# Side-chain swaps in a minibinder against a Fic family protein

The target was a Fic family protein from Euryarchaeota.

Target sequence: MEEFTIEEIIGYHKEIIENSDFEGDQGQAGEFLNYGNLDFTIEFSNNYTDPFEKAAYLLHGIAKGHPFVQGNKRLAFLLSSLVLWRTPECYTIISSKEENDAFVREIAKGNKTFEEVTIWLRTIVKKEL

Starting binder sequence: MSKRKFSKKEISFFFSLVVWLQFGLPDDEDEPKSKANFEYENLSPKQKAKTMKFVEFILEQNQ

A model of the two together, with the target as the first chain:
Amino acid sequence: MEEFTIEEIIGYHKEIIENSDFEGDQGQAGEFLNYGNLDFTIEFSNNYTDPFEKAAYLLHGIAKGHPFVQGNKRLAFLLSSLVLWRTPECYTIISSKEENDAFVREIAKGNKTFEEVTIWLRTIVKKEL
Amino acid sequence: MSKRKFSKKEISFFFSLVVWLQFGLPDDEDEPKSKANFEYENLSPKQKAKTMKFVEFILEQNQ
């Protein structure tokens, strides 16, 4: 399992924000609300050998933890998708955009536990290899 | 330096993901989302260029 560095994650965040058409995103690339929350979440995620638990920890920790001013849900979903895709099985998410939106918004509101996110991720993927 | 080849399925996955991230999942909004179909084929030329740039970045980072 390849580990994310904080620099790599900041790079993804900047791409999300700089390519966004959302007015609230302007000037927010790499702008933190809580850098330590991000740093801890990344480091702790590396304790998981199960890719679904690692993906869920990142998704839950970033979407709910809100470490950036903007782009937390988008970054969280991107990183979780990358963790699953980087596996030897090459998992890809096949759930509808509507289901993904609804679930991630519930994570951000604090209405989903880490375990619920892990279970959900196992149900929404397909092996590509 | 060898570059990883990406299958058509992988590329399609990233295009769908990126379109959704850019236009379907605005952060910090709790308003009901538009039920408009956010597919790459339905994007304006300007939106397509932004999507392509983002997909290229993801693929480059995962060579």

All structures and effects on binding described here were computed, and none was tested by experiment.

## 1. F13L

Binder F13, in the first helix, rested against target T92 and I93. According to the model, swapping it for leucine likely diminished binding, so the starting design remained the parent. The variant could not be placed reliably on the target. Leucine is also hydrophobic, which suggests that the reach or flat face of the ring mattered.

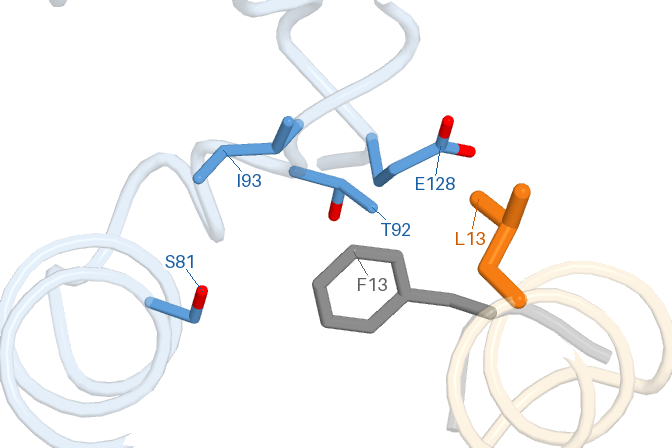
F13L near target T92 and I93, with the old side chain in gray, the new one in orange and target residues in blue. Only one of the repeated predictions is pictured each time, with dashes for its possible hydrogen bonds; a bond that most other predictions lack is treated as absent in the text.

## 2. L17R and L25V

Binder L17, in the first helix, touched target F77, while L25, in the following loop, lay against target K73, R74 and D101. The predicted verdict on the pair was strongly detrimental, and no dependable complex emerged. Arginine may have put a charge into a hydrophobic contact, and valine may have been too short, but their effects could not be separated.

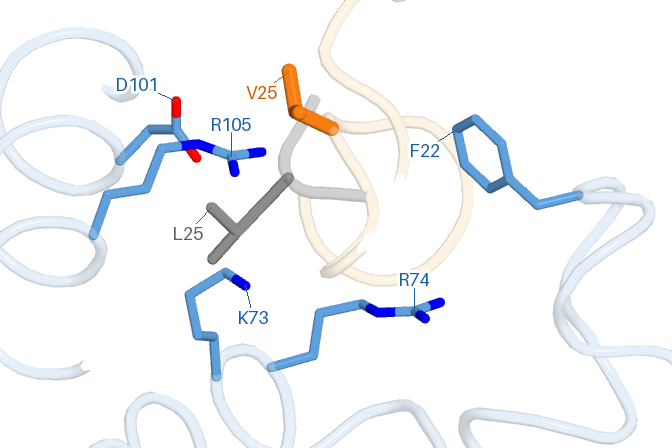
L25V beside target K73, R74 and D101.

## 3. P26F

In the binder's loop, P26 touched target F22 and hydrogen-bonded through its backbone to target R105. One would expect the P26F variant to bind about as tightly as the parent, which was retained. Phenylalanine kept these contacts and added a backbone hydrogen bond to target K73, while binder E10 lost touch with target C90. The larger ring apparently offered little extra.

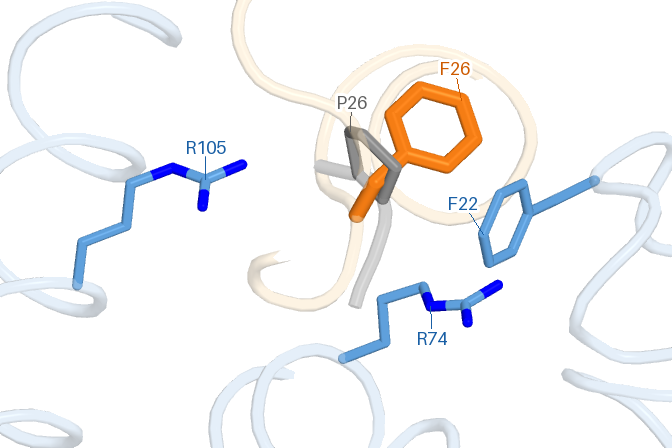
P26F with target F22, R74 and R105.

## 4. V19N and K50I

Binder V19, in the first helix, only grazed target K97. Binder K50, in the second, lay against target N19 and formed a salt bridge with target D21. The modeled interaction suffered badly, leaving no trustworthy bound structure. Isoleucine cannot form that salt bridge, and asparagine is a poor helix former, so either swap could have contributed.

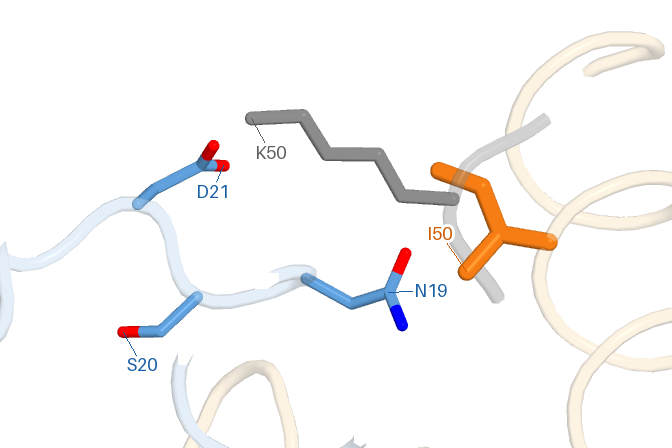
K50I next to target N19, S20 and D21.

## 5. K53L

K53, in the binder's second helix, had no persistent contact with the target. The model indicated that K53L likely weakened binding, and it gave no convincing placement for the variant. The parent's contacts did not explain this result.

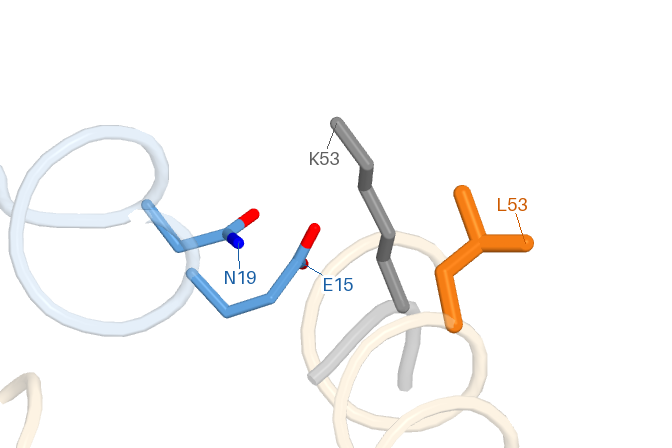
K53L with target E15 and N19.

## 6. F14V and Q47K

Binder F14, in the first helix, sat against target L82 and W85, and Q47, in the second, brushed target D21. The computed verdict on the pair was inconsequential, and neither swap was kept.

Valine still touched target W85 but no longer reached L82, while lysine formed a salt bridge with target D21. Contacts also shifted elsewhere, with binder L25 leaving target K73 and R74. Gains and losses may have canceled, so neither swap was shown to be neutral alone.

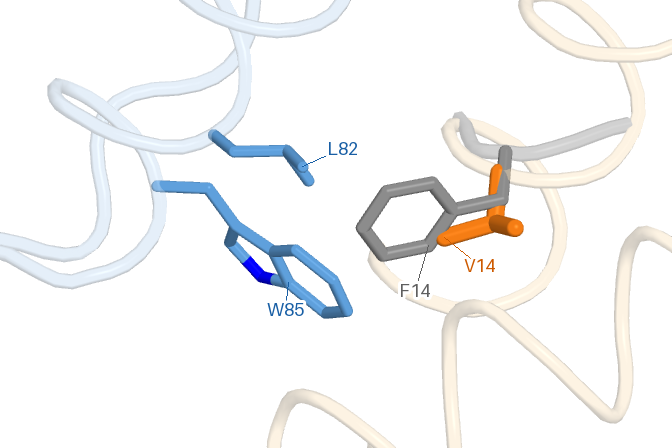
F14V beside target L82 and W85.

## 7. L25D and Q61W

Binder loop residue L25 contacted target K73, R74 and D101, and Q61, late in the second helix, touched target Y12. This variant would be expected to bind more weakly than the parent. Its bound arrangement was uncertain. Despite the basic residues nearby, aspartate would remove hydrophobic surface and might repel target D101, though the bulky tryptophan could also have been responsible.

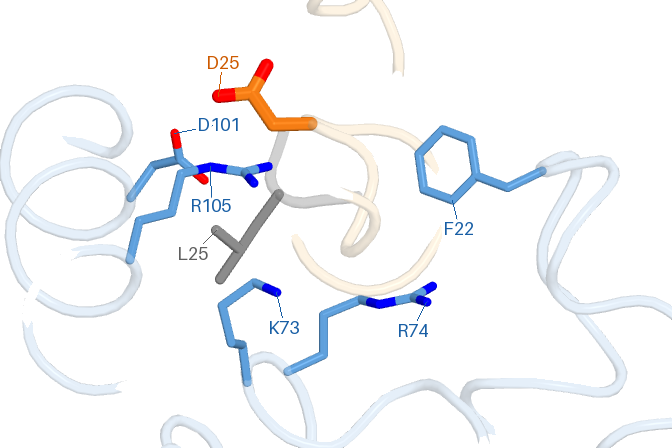
L25D among target K73, R74, D101 and R105.

## 8. G24E

G24, at the start of the binder's loop, made only glancing contact with target D101. The predicted interaction was essentially unaffected by G24E, and the parent stayed. Glutamate formed a salt bridge with target K97. Such pairs often yield little, because both charges give up favorable contact with water, and that may have applied here.

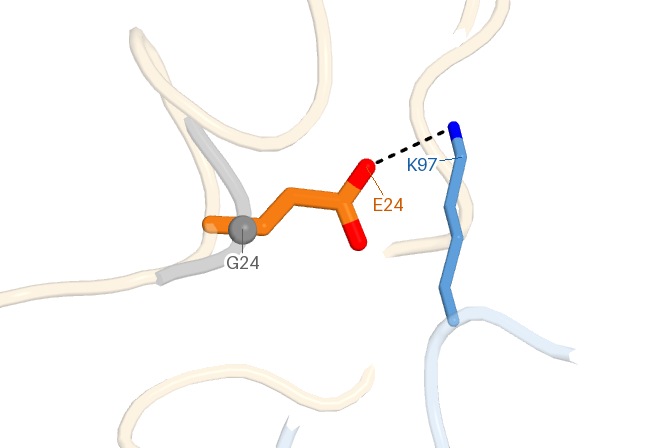
G24E with target K97.

## 9. D30E

Binder D30, further along the loop, skimmed target R105. From what the model said, D30E likely had no effect on binding, and it was not carried forward. The new residue hydrogen-bonded to target R105 through its backbone. With the charge unchanged, the longer side chain seemed to add little.

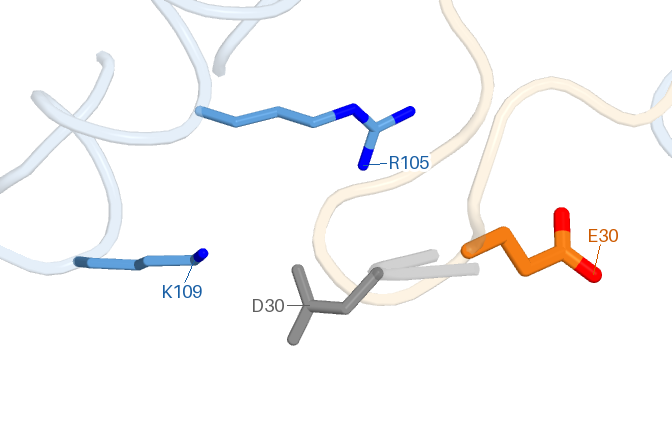
D30E near target R105 and K109.

## 10. K50Y

This swap changed only binder K50, which touched target N19 and paired with target D21. The model's verdict was severely detrimental, and it found no reliable way to seat the variant. Both isoleucine and tyrosine removed the positive charge here, making the lost salt bridge a plausible common cause, although only this variant isolated the position.

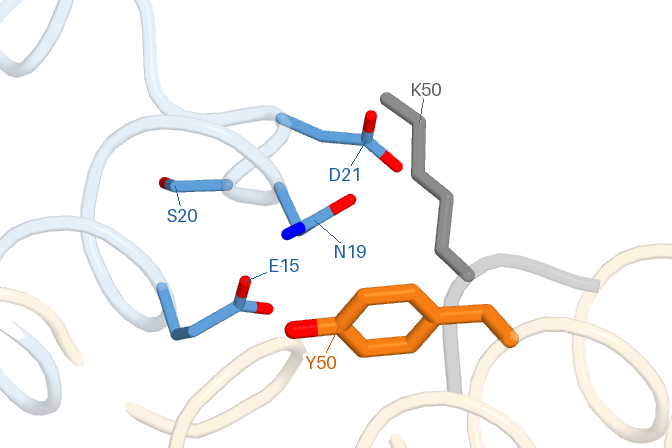
K50Y near target E15, N19 and D21.

## 11. Q22L

Binder Q22, near the end of the first helix, hydrogen-bonded to the backbone of target N19. One would expect the Q22L variant to bind more tightly, and it became the parent.

Leucine nestled against target I16, N19 and S20, and its backbone hydrogen-bonded to that of target D21. Hydrophobic packing probably outweighed the lost polar bond and a few contacts shed elsewhere. Binder K53 also gained a salt bridge with target E15, hinting at a role for the charge that K53L had removed.

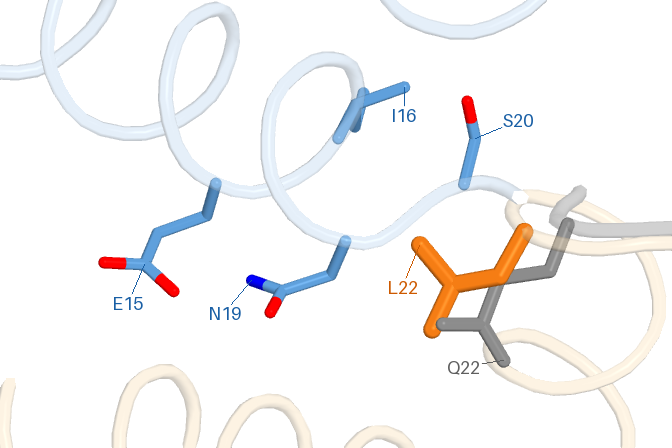
Q22L beside target I16, N19 and S20.

## 12. F13Y and L25M

Binder F13 lay against target T92 and I93. Binder L25 now touched target R74 and D101, with a backbone hydrogen bond to R74. The modeled interaction benefited, and both swaps passed into the new parent.

Tyrosine stayed against target T92 and hydrogen-bonded to the backbone of I93. Methionine kept the backbone bond and contacted target K73, R74 and V104, while binder K9 gained a salt bridge with target E128. The added hydroxyl and methionine's flexible reach were both plausible contributors, but neither was tested alone.

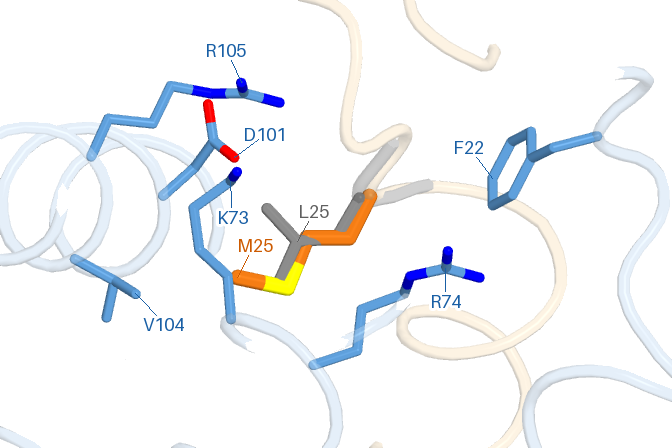
L25M among target K73, R74 and V104.

## 13. E29D

In this parent, binder loop residue E29 leaned on target R105. The predicted verdict on E29D was inconsequential, so glutamate stayed. The shorter aspartate formed a salt bridge with target K73 instead, apparently trading one basic neighbor for another at little net cost.

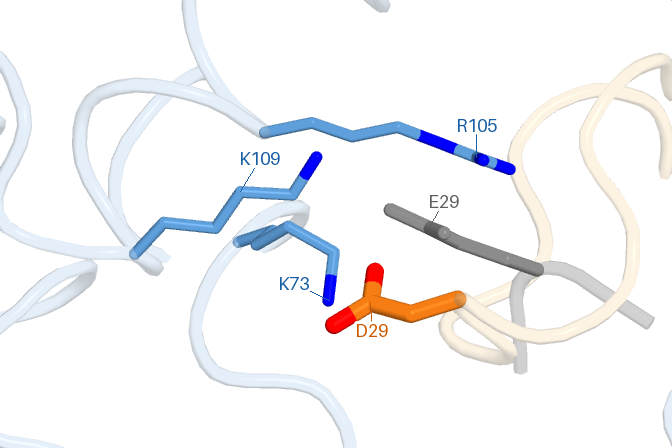
E29D with target K73, R105 and K109.

## 14. D27R

Binder loop residue D27 formed a salt bridge with target R74 and hydrogen bonds with target G71 and R105, but sat near the like charge of target D25. The D27R variant would be expected to bind about as tightly as the parent, and it was not adopted.

Arginine lay against target F22 and made a backbone hydrogen bond to target K73, while nearby binder contacts rearranged. Relief from repulsion may have offset the lost salt bridge.

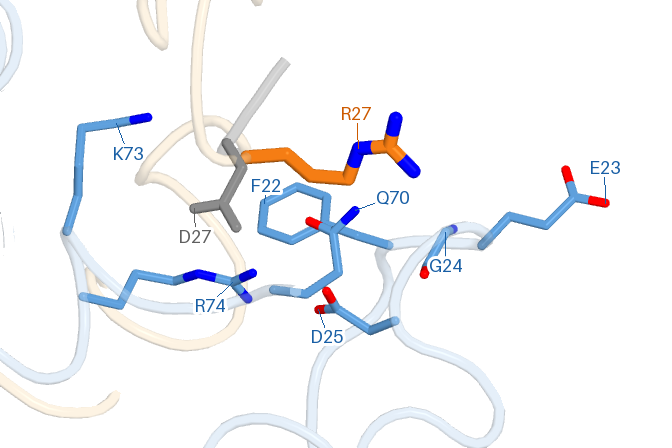
D27R near target F22, D25, K73 and R74.

## 15. F23A and M25Y

Binder F23, ending the first helix, rested on target D21. Binder M25 touched target K73, R74 and V104, with a backbone hydrogen bond to R74. The computed interaction suffered, and the parent was retained.

Alanine scarcely reached target D21, and tyrosine contacted only target D101. Binder E10 also lost its hold on target W85. A rigid ring may have fitted poorly where methionine could bend, but trimming binder F23 could equally have mattered.

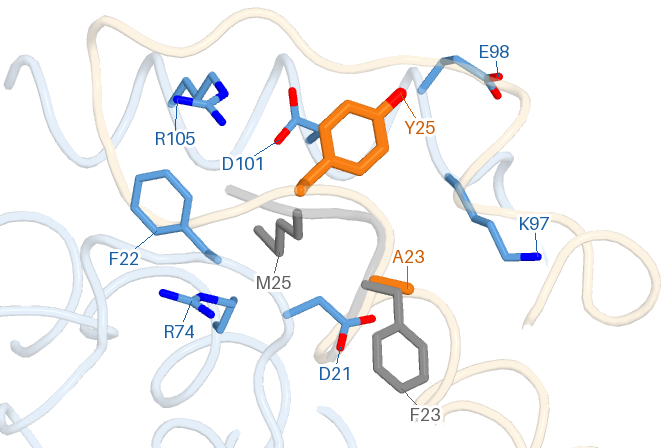
M25Y and F23A with target D21, R74 and D101.

## 16. W20F

Binder W20, in the first helix, sat against target F77, K97, N100 and D101. By the model's account, W20F likely enhanced binding, and this variant became the parent.

Phenylalanine kept the same partners. Along the helix, binder Y13, L17 and L21 gained contacts with target W85, S81 and F77, respectively, although binder L22 lost those with target S20 and D21. The smaller ring may have let the helix settle more snugly, which would place the benefit among its neighbors.

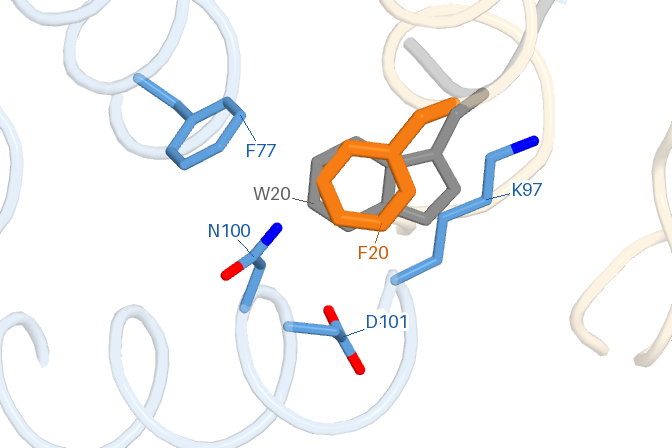
W20F beside target F77, K97, N100 and D101.

## 17. L21A and M25Q

Binder L21, in the first helix, touched target R74, F77 and L78. Binder M25 contacted target K73, R74, F77 and V104. The modeled verdict was detrimental, and both swaps were dropped.

Alanine merely brushed target I16 and R74, and glutamine held only target R74, without the former backbone bond. Binder L17 also left target F77, and binder E10 left target W85. Together, the swaps probably stripped too much hydrophobic surface from around target F77.

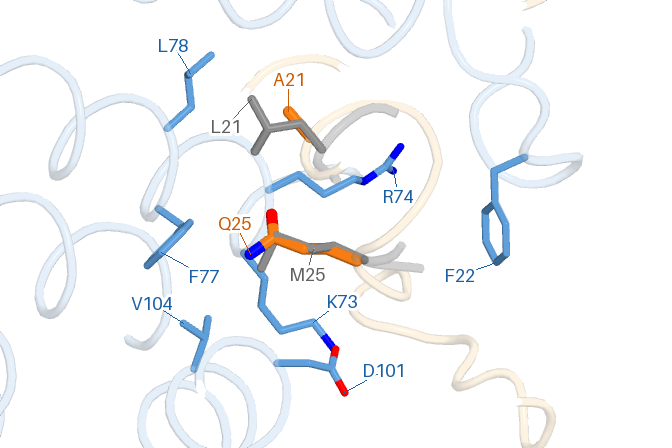
M25Q and L21A with target R74, F77, L78 and V104.

## 18. F38W

Binder loop residue F38 hydrogen-bonded through its backbone to target K97. One would expect the F38W variant to bind about as tightly as the parent, which stayed in place. Tryptophan preserved the bond and added contact with target K97 and E98, but lying against these flexible, charged side chains apparently contributed little.

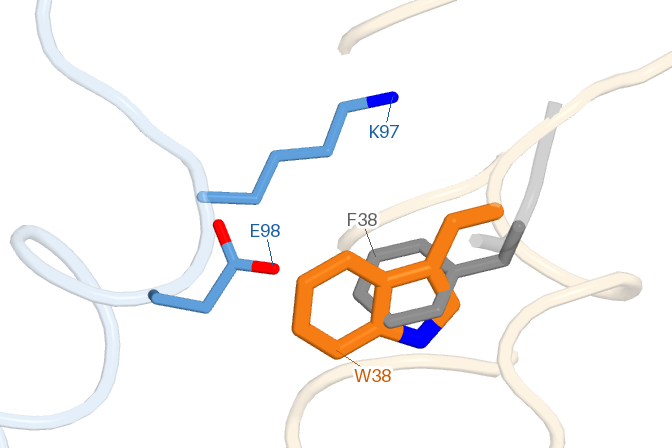
F38W next to target K97 and E98.

## The resulting design and what the target wants

The best design was variant 16, carrying F13Y, W20F, Q22L and L25M. It was predicted to bind far better than the starting design.

Final binder sequence: MSKRKFSKKEISYFFSLVVFLLFGMPDDEDEPKSKANFEYENLSPKQKAKTMKFVEFILEQNQ

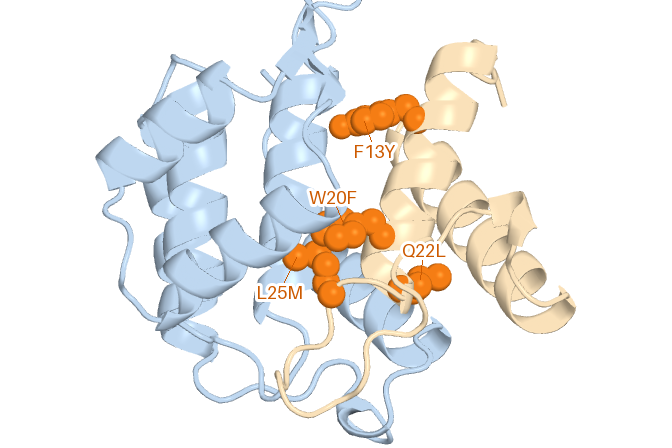
The whole final complex, with the target in pale blue, the binder in pale orange and side chains that differ from the start as orange spheres.

The predictions favored a largely hydrophobic first helix laid across target F77, L78, L82 and W85. On the binder, that meant an aromatic ring at 13, phenylalanine over tryptophan at 20, and leucine at 22 against target I16. Leucines at 17 and 21 and a flexible, nonpolar methionine at 25 also appeared favorable, although that evidence came only from paired swaps.

In the second helix, the predictions favored lysines at binder positions 50 and 53, opposite target D21 and E15. Binder F54 and F57 covered the target helix around E15, but were never varied.

The model disfavored removing either lysine or the ring at 13, and variants that made the binder's hydrophobic center smaller or more polar fared poorly, W20F aside. Swaps at binder loop positions 24, 26, 27, 29, 30 and 38 changed contacts without improving predicted binding, so an added salt bridge or hydrogen bond there was not in itself a sign of a better design.